# An antibody Fv against an Rrf2 family regulator

The binder covered a mostly helical surface of an Rrf2 family transcriptional regulator from unclassified Candidatus Bipolaricaulota. One stretch of that surface was rich in arginine, while its neighbor mixed polar and hydrophobic side chains. Every structure and outcome here reflects a computational prediction, not a laboratory measurement.

Target: MWITRESGLGLLALVVLAREGRASAERIAEEYGLSAPFLRQIMGQARRAGLVESRPGRGGGYTLTRSAKEISVAQALEAFGGKPTSVACLAGVDCPLAEDCPTRPLWEWLEERIAKWLSELSLEDLAENRL

Starting Fv: VH: EVQLVQSGAEVKKPGASVKVSCKASGYTFTDDWMYWVRQAPGQGLEWIGEIDPEDGGTNFNEKFKSRATLTVDTSTSTAYLELSSLRSEDTAVYYCARGDDFYYWGQGTLVTVSS VL: DIQMTQSPSSLSASVGDRVTITCKASQNVYDVVAWFQQKPGKAPKGLIRSADTLQSGVPSRFSGSGSGTDFTLTISSLQPEDFATYYCQQSFGIVITFGQGTKVEIK

The two are predicted to dock like this:
């Protein structure tokens, strides 16, 4: 699934960084009523995916590793476990109807379009409300 | 100079637990995440999980999540992996590694689980 | 989980040979791939990060390339100290995964 608790909140955290330049996990957690440990877990995943870097020292926090214009929404969601597939049978889960499923072509058609749209949107687009 | 020094080899029976230590030096311990990886004899590398020494936040490979516990002691700059309900398949060399690029590794700790 | 499939699983080569090892990810991992060298009885050693960036102290005969799903490690002129097992790794996804390894042996 594209949107999970992790991918949705991960995307939110990255958009906050795009708007503000730098933020701590603690401040984002306070602002949005989230646990600070959860936000630090999210930021750890973002660091591993190459999307953020931590700033050392008191008042440190996180910054994006590149321009928000260069990070797609698809990339952000994928870093937090978002999948380009919308149904279990397209996500590689065994399905009794797999090859003969009459609705599979619809889901494939939809997934291609969703993936395209999410790849064409950037963190900057979200940060500046350009939808 | 960055060094990660791990505790010595362990021999355990099935069902027991093991706790491996990784003492860090040469950098500010809380500045980077610590990673744990294992390697069964003759096999490849398998990621177990990671911990942020700053606040104890963790992420796990789902395979280990129910049995693995990661902790840190910042006063001694030491990270710990505890693995419970050991099975013979858990026989492996266990490594700690530092940083998102896994550039620095501990020397490894052999854990042998024998029935 | 994102699977990393390495090819070949082993190869034999002579000193001076050009060696190419490939790694294929089961989904887009962008450039978030690292390469490691491991000698028997030793911890792995980082060679390449971010698909193509040489780690400090790694000889220039090592190079990495690729993005998306297809990645390559190249040793331009194999040296005696390069006989080892090589692993690719992705850290883009929630679960970090490694390739199964490629053993490079002396012919």
């Amino acid at each position: 699934m594209w949107i999970t608790r992790e991918s949705g909140l991960g995307l939110l955290a990255l958009v906050v960084l795009a708007r503000e330049g730098r933020a701590s996990a603690e401040r984002i957690a306070e602002e949005y009523g989230l646990s600070a440990p959860f936000l630090r877990q999210i930021m750890g995943q973002a660091r591993r995916a190459g999307l953020v870097e931590s700033r050392p020292g008191r008042g440190g926090g996180y910054t994006l590793t590149r321009s928000a214009k260069e990070i797609s929404v698809a990339q952000a969601l994928e870093a937090f476990g978002g999948k380009p597939t919308s149904v279990a049978c397209l996500a590689g889960v065994d399905c009794p109807l797999a090859e003969d499923c009459p609705t599979r072509p619809l889901w494939e058609w939809l997934e291609e379009r969703i993936a395209k749209w999410l790849s064409e949107l950037s963190l900057e687009d979200l940060a500046e409300n350009r939808l | 100079e960055v060094q990660l020094v791990q505790s010595g080899a362990e021999v355990k029976k099935p069902g027991a637990s093991v706790k491996v230590s990784c003492k860090a030096s040469g950098y500010t311990f809380t500045d980077d995440w610590m990673y744990w990886v294992r390697q069964a004899p003759g096999q490849g590398l398998e990621w177990i999980g990671e911990i942020d020494p700053e606040d104890g936040g963790t992420n796990f490979n789902e395979k280990f999540k129910s049995r693995a516990t990661l902790t840190v002691d910042t006063s001694t700059s030491t990270a710990y992996l505890e693995l419970s309900s050991l099975r013979s398949e858990d026989t492996a060399v266990y490594y700690c590694a530092r940083g998102d690029d896994f550039y620095y590794w501990g020397q490894g700790t052999l854990v042998t689980v024998s029935s | 989980d994102i699977q990393m499939t390495q090819s070949p699983s082993s190869l034999s080569a002579s000193v001076g040979d050009r060696v190419t090892i490939t790694c294929k990810a089961s989904q887009n991992v962008y450039d978030v791939v690292a390469w490691f060298q491991q000698k028997p009885g030793k911890a792995p050693k980082g060679l390449i990060r971010s698909a193509d960036t040489l780690q400090s102290g790694v000889p220039s005969r090592f190079s990495g390339s690729g993005s998306g799903t297809d990645f390559t490690l190249t040793i331009s002129s194999l040296q005696p100290e390069d006989f080892a097992t090589y692993y690719c790794q992705q850290s883009f996804g929630i679960v970090i995964t490694f390739g199964q390894g490629t053993k490079v042996e002396i012919k």

Numbering runs sequentially along each chain. Initially, VH faced the target's R40, Q41, G44 and R47, VL reached from A49 across to the patch spanning Q75 to G81, and both met at R48. Each candidate was made from, and compared with, the best design so far, called the template.

## The VL aromatics and CDR-H2

With VL F92M + VL I94Q, predicted binding weakened sharply. In CDR-L3, F92 had rested on target A49, Q75, E78 and A79, while I94 lay against F80 and G81 and hydrogen-bonded to R48 through its backbone. No reliable bound structure emerged. Trading a ring for a flexible chain, or putting a polar amide beside F80, could have been responsible.

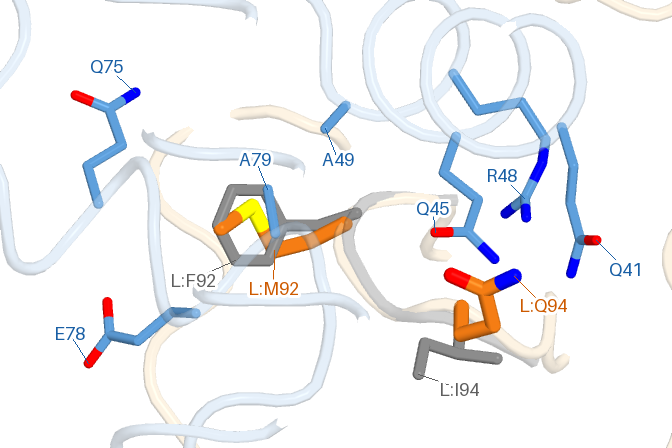
VL F92M + VL I94Q overlaid on the earlier pose near target R48, A49, Q75, E78 and A79, with old side chains gray, new ones orange and target residues blue. Only one of the repeated predictions is pictured each time, with dashes for its possible hydrogen bonds; the description keeps to bonds found in a majority of the models.

Against the template, VH N59P + VL Y30T was predicted to be far weaker. N59 in CDR-H2 had touched target Q41, and Y30 in CDR-L1 had leaned on Q75 and hydrogen-bonded to E78. The candidate could not be placed with confidence. Threonine lacks tyrosine's reach and proline can distort a strand, so either edit was suspect.

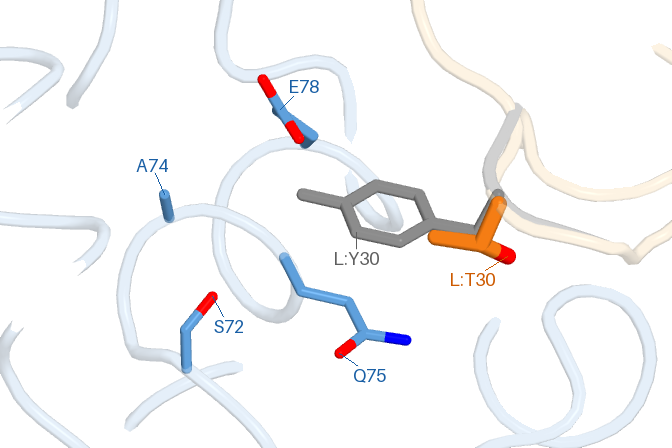
VL Y30T overlaid on the earlier pose beside target Q75 and E78.

VH D55N, within CDR-H2, strongly disfavored predicted binding. The aspartate had packed against target R40 and formed a salt bridge with it, whereas asparagine left the binding position uncertain. Since the two are nearly the same shape, the negative charge was probably what mattered.

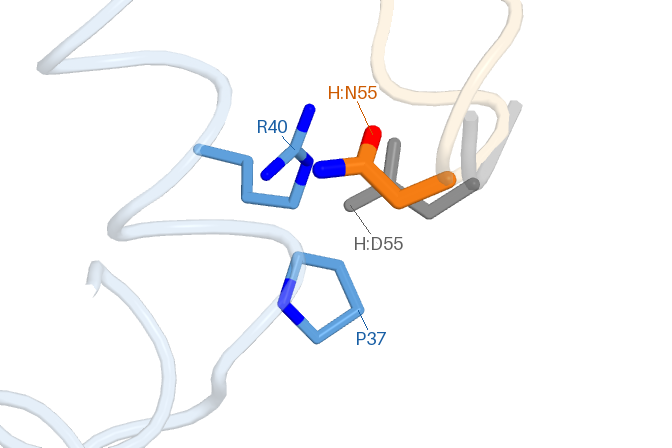
VH D55N overlaid on the earlier pose near target P37 and R40.

## CDR-L3 and its neighbors

For this binder, VH D101G + VL I94P helped predicted binding greatly, and the candidate became the template. VH position 101, in CDR-H3, made no lasting target contact before or after. VL P94 kept isoleucine's backbone bond to target R48 and its packing on F80 and G81. Nearby, VL S91 switched from bonding with R48's backbone to engaging R48 through its own. Proline may have stiffened the loop usefully, but these similar contacts did not explain the gain or show which edit produced it.

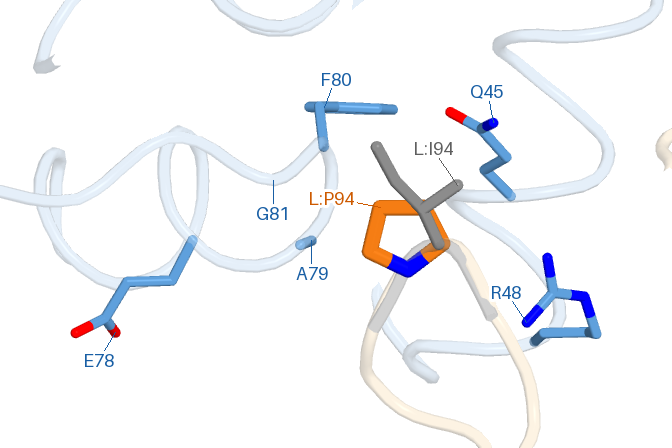
VL I94P beside target R48, F80 and G81.

With VL F92V installed, the Fv was expected to be a far inferior binder. The phenylalanine had spanned target A49, Q75, E78 and A79, and valine gave no dependable pose. This lone edit suggested that a small hydrophobic group could not cover a surface suited to a broad ring.

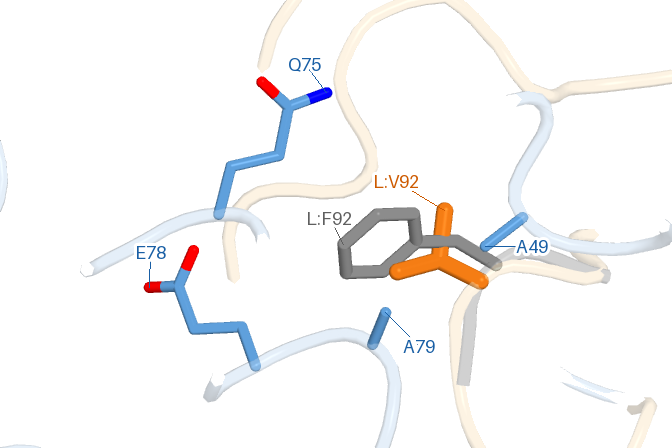
VL F92V overlaid on the earlier pose among target A49, Q75, E78 and A79.

With VL V32F + VL G93Y applied, computed binding was greatly reduced. V32 in CDR-L1 had sat against target A49, and the backbone of G93 in CDR-L3 had bonded to R48. The complex was no longer modelled convincingly. Either new ring might have crowded this close approach, and losing glycine may also have strained the loop.

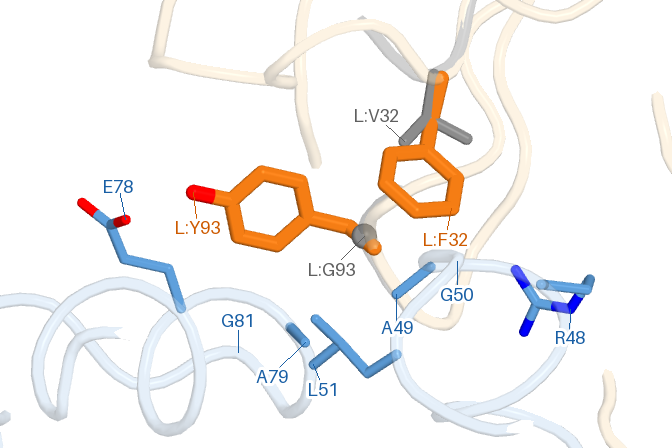
VL V32F + VL G93Y overlaid on the earlier pose near target R48, A49 and A79.

With VL S91A + VL I96V, predicted binding fell steeply. Both CDR-L3 residues had met target R48, S91 by a backbone hydrogen bond and I96 by packing. Although each edit removed very little, a hydroxyl or a single carbon, no trustworthy pose remained. The fit around R48 appeared exacting, though the two effects could not be separated.

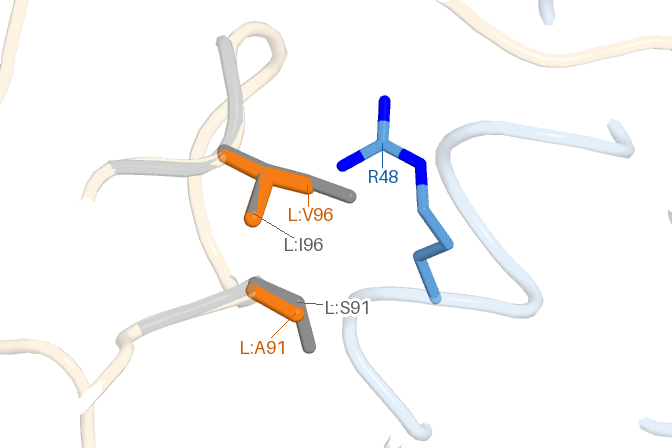
VL S91A + VL I96V overlaid on the earlier pose around target R48.

## The edge of CDR-L1

VL Y30L came out far weaker than the template in the prediction. Tyrosine had offered a ring to target Q75 and a hydrogen bond to E78, and with leucine the Fv found no clear placement. Leucine has neither a flat face nor a hydroxyl, so hydrophobic bulk alone seemed insufficient on this polar edge.

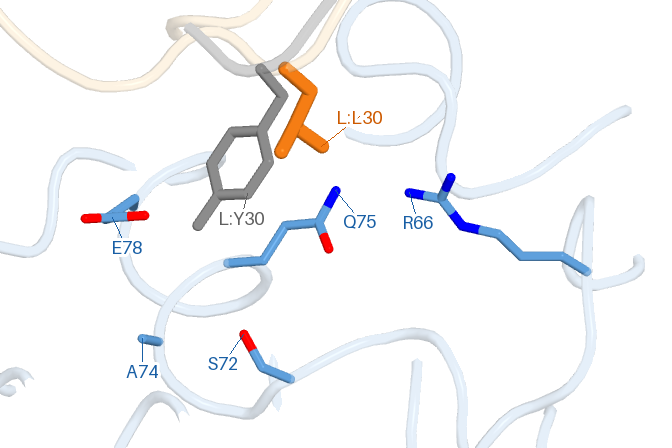
VL Y30L overlaid on the earlier pose near target A74, Q75 and E78.

## CDR-L3 around target R48

VL P94A, within the binding loop, disfavored predicted binding. Alanine preserved the backbone bond to target R48 but no longer lay against F80 and G81. Proline's ring therefore seemed to contribute useful packing, and perhaps rigidity, although this comparison could not establish its advantage over the original isoleucine.

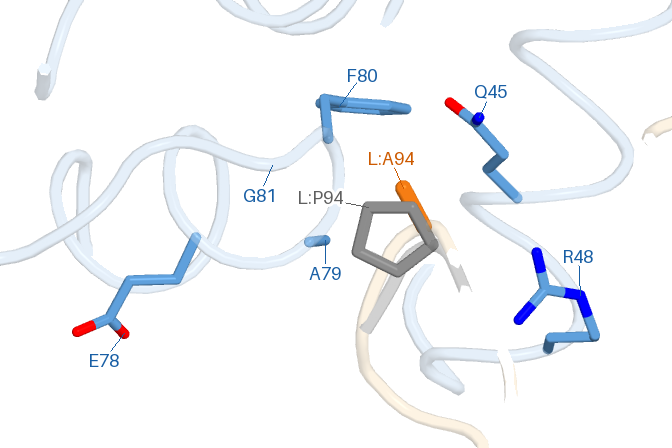
VL P94A near target R48, F80 and G81.

For this binder, VL S91E severely hindered modelled binding. Serine had bonded to target R48 through its backbone, and glutamate yielded no credible complex. An acid beside an arginine sounds attractive, but R48 already had a salt-bridge partner in VH E50. A longer, charged side chain may have fitted poorly into this occupied space.

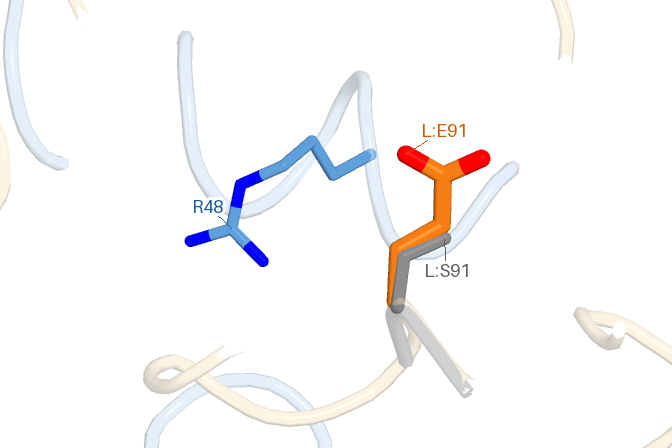
VL S91E overlaid on the earlier pose beside target R48.

With VL S91R + VL F92W installed, the Fv was predicted to be an inferior binder. Tryptophan retained phenylalanine's contacts with target A49, Q75, E78 and A79. R91, however, lost serine's bond to R48 and brought positive charge close to R47 and R48. The pose shifted: VH E50 gained a salt bridge to target R47, VH D100 packed against that arginine, and VH D31 bonded to the backbone of target G57. Meanwhile, VH W33 left target G44 and VH D55 stopped packing on R40. Repulsion was a plausible cause, but tryptophan's own effect stayed unknown.

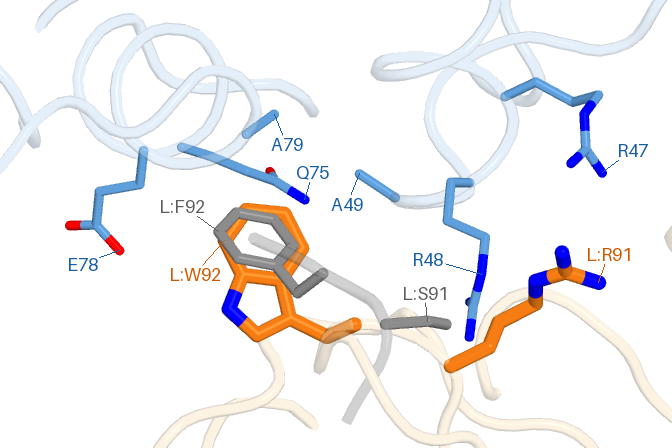
VL S91R + VL F92W beside target R47, R48, A49, Q75, E78 and A79.

## The VH loops

With VH G57T applied, predicted binding was enhanced, and this candidate became the template. The CDR-H2 glycine had made no consistent contact, whereas threonine settled against target R40 and Q41. VH D55 gave up its packing on R40 but kept the salt bridge. A compact, partly polar side chain apparently filled unused space beside these long polar residues.

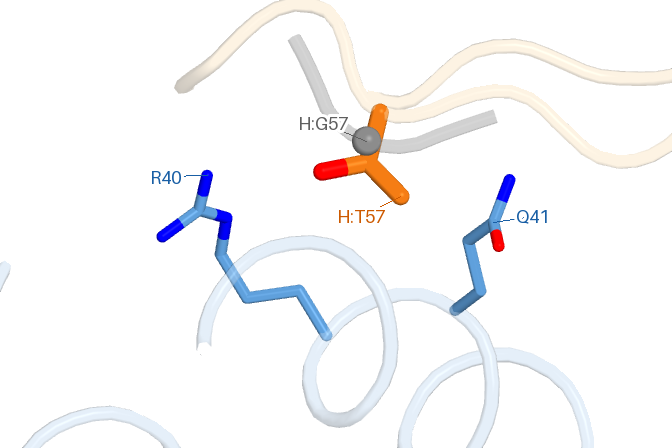
VH G57T against target R40 and Q41.

With VH D31R + VH Y35F, computed binding weakened greatly. In CDR-H1, D31 had no regular target partner, while Y35 had packed on target R48. No secure pose was found. Adding positive charge toward an arginine-rich surface could have hurt, as could removing the tyrosine hydroxyl.

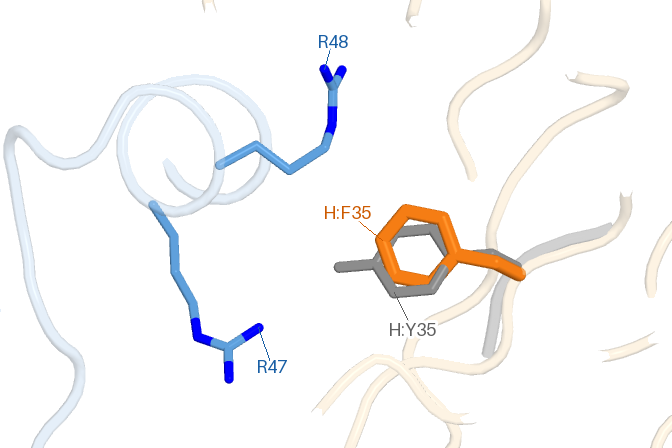
VH Y35F overlaid on the earlier pose near target R47 and R48.

## Where VH and VL meet the target together

Relative to the template, VL G93W + VL I96Y was predicted to be much weaker. G93's backbone and I96's side chain had both engaged target R48, and the candidate lacked a well-defined binding position. As when tyrosine replaced G93, large rings probably crowded the site, though G93 was never changed alone.

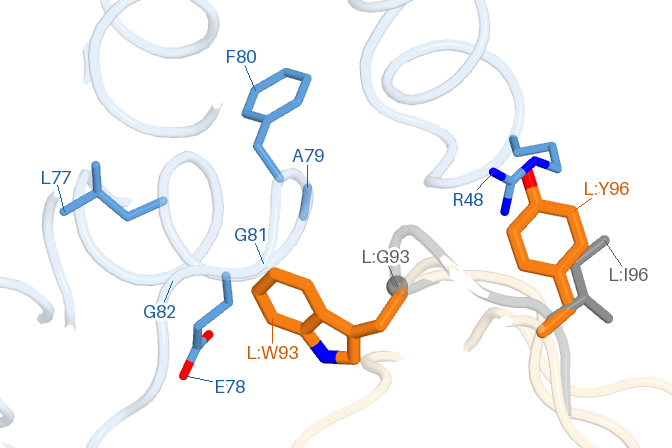
VL G93W + VL I96Y overlaid on the earlier pose near target R48, F80 and G81.

VH E50R + VL Y30F, both in the binding region, heavily disfavored predicted binding. E50 in CDR-H2 had packed on target R48 and balanced its charge, while Y30 had contacted Q75 and bonded to E78. The resulting placement was unreliable. Charge reversal was an obvious suspect, but phenylalanine also lacked the hydroxyl for E78, and neither was tested separately.

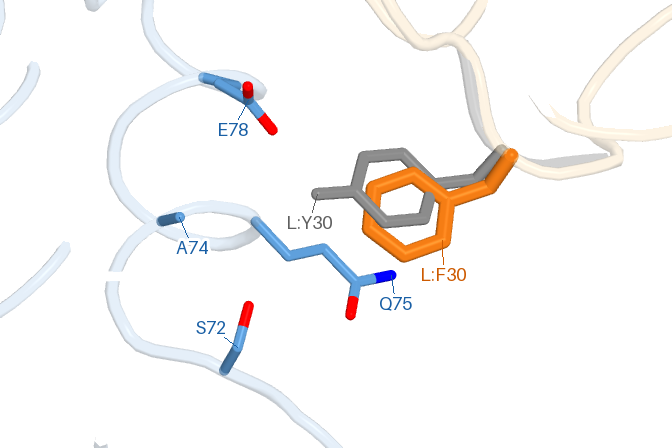
VL Y30F overlaid on the earlier pose beside target Q75 and E78.

## CDR-H1 and the periphery

For this binder, VH Y35F + VL N28S hindered predicted binding substantially. Y35 had lain against target R48, whereas N28 in CDR-L1 had only grazed E78. Again, no convincing complex formed in the model. Both candidates carrying Y35F fared badly, which hinted at a role for its hydroxyl without proving one.

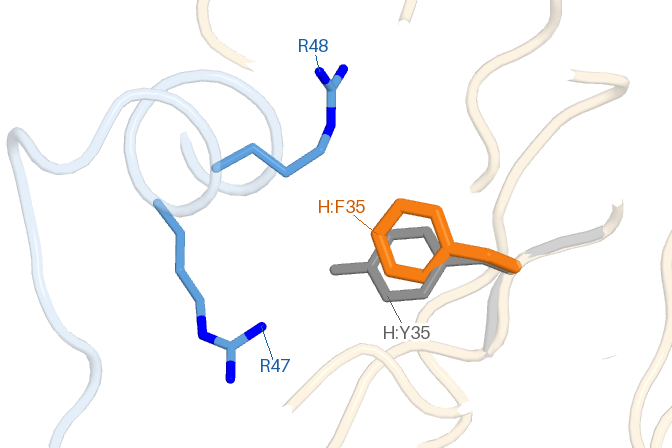
VH Y35F overlaid on the earlier pose beside target R47 and R48.

With VH D31W installed, the Fv was expected to be a much poorer binder. The CDR-H1 aspartate had held no persistent target contact, yet tryptophan left the pose unresolved. Direct contacts did not explain this. Altered loop shape or lost long-range attraction to the target's arginines might have, and either would also fit the D31R candidate.

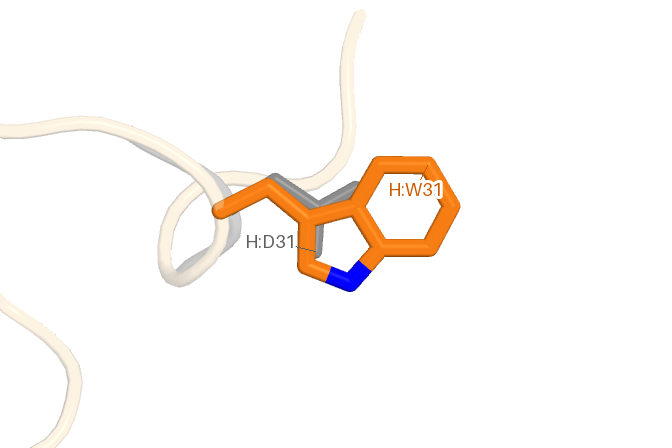
VH D31W overlaid on the earlier pose, with no target residue near enough to be drawn.

## The interface as a whole

The best design carried VH G57T + VH D101G + VL I94P. It was predicted to bind far better than the starting Fv, with a confidently modelled interface.

Final Fv: VH: EVQLVQSGAEVKKPGASVKVSCKASGYTFTDDWMYWVRQAPGQGLEWIGEIDPEDGTTNFNEKFKSRATLTVDTSTSTAYLELSSLRSEDTAVYYCARGDGFYYWGQGTLVTVSS VL: DIQMTQSPSSLSASVGDRVTITCKASQNVYDVVAWFQQKPGKAPKGLIRSADTLQSGVPSRFSGSGSGTDFTLTISSLQPEDFATYYCQQSFGPVITFGQGTKVEIK

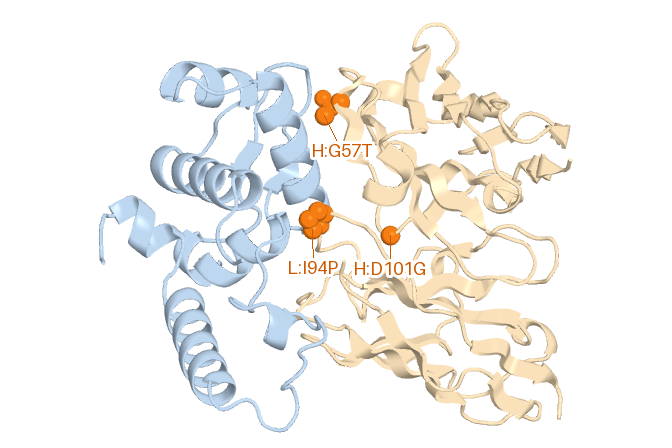
The final complex, with the target pale blue, the binder pale orange and side chains that differ from the start shown as orange spheres.

The predictions favored a close-fitting cradle for target R48, built from acidic VH E50, aromatic VH Y35, hydrophobic VL I96 and the backbones of VL S91, G93 and P94. The other target arginines also had acidic partners. R40 paired with VH D55, and in the final model R47 paired with VH D32, in place of the initial VH D100, while resting against VH W33. Compact VH T57 added packing on target R40 and Q41, with VH T58 and N59 also meeting Q41.

Across the VL side, the predictions favored a broad aromatic at 92, tyrosine at 30 for target Q75 and E78, and proline at 94 against F80 and G81. They argued against neutralizing VH D55, putting tryptophan at VH 31, shrinking VL 92 or 94, or placing a long charged residue at VL 91. Less certainly, because those edits came in pairs, they also discouraged reversing VH E50's charge, removing VH Y35's hydroxyl and adding rings at VL 32, 93 or 96.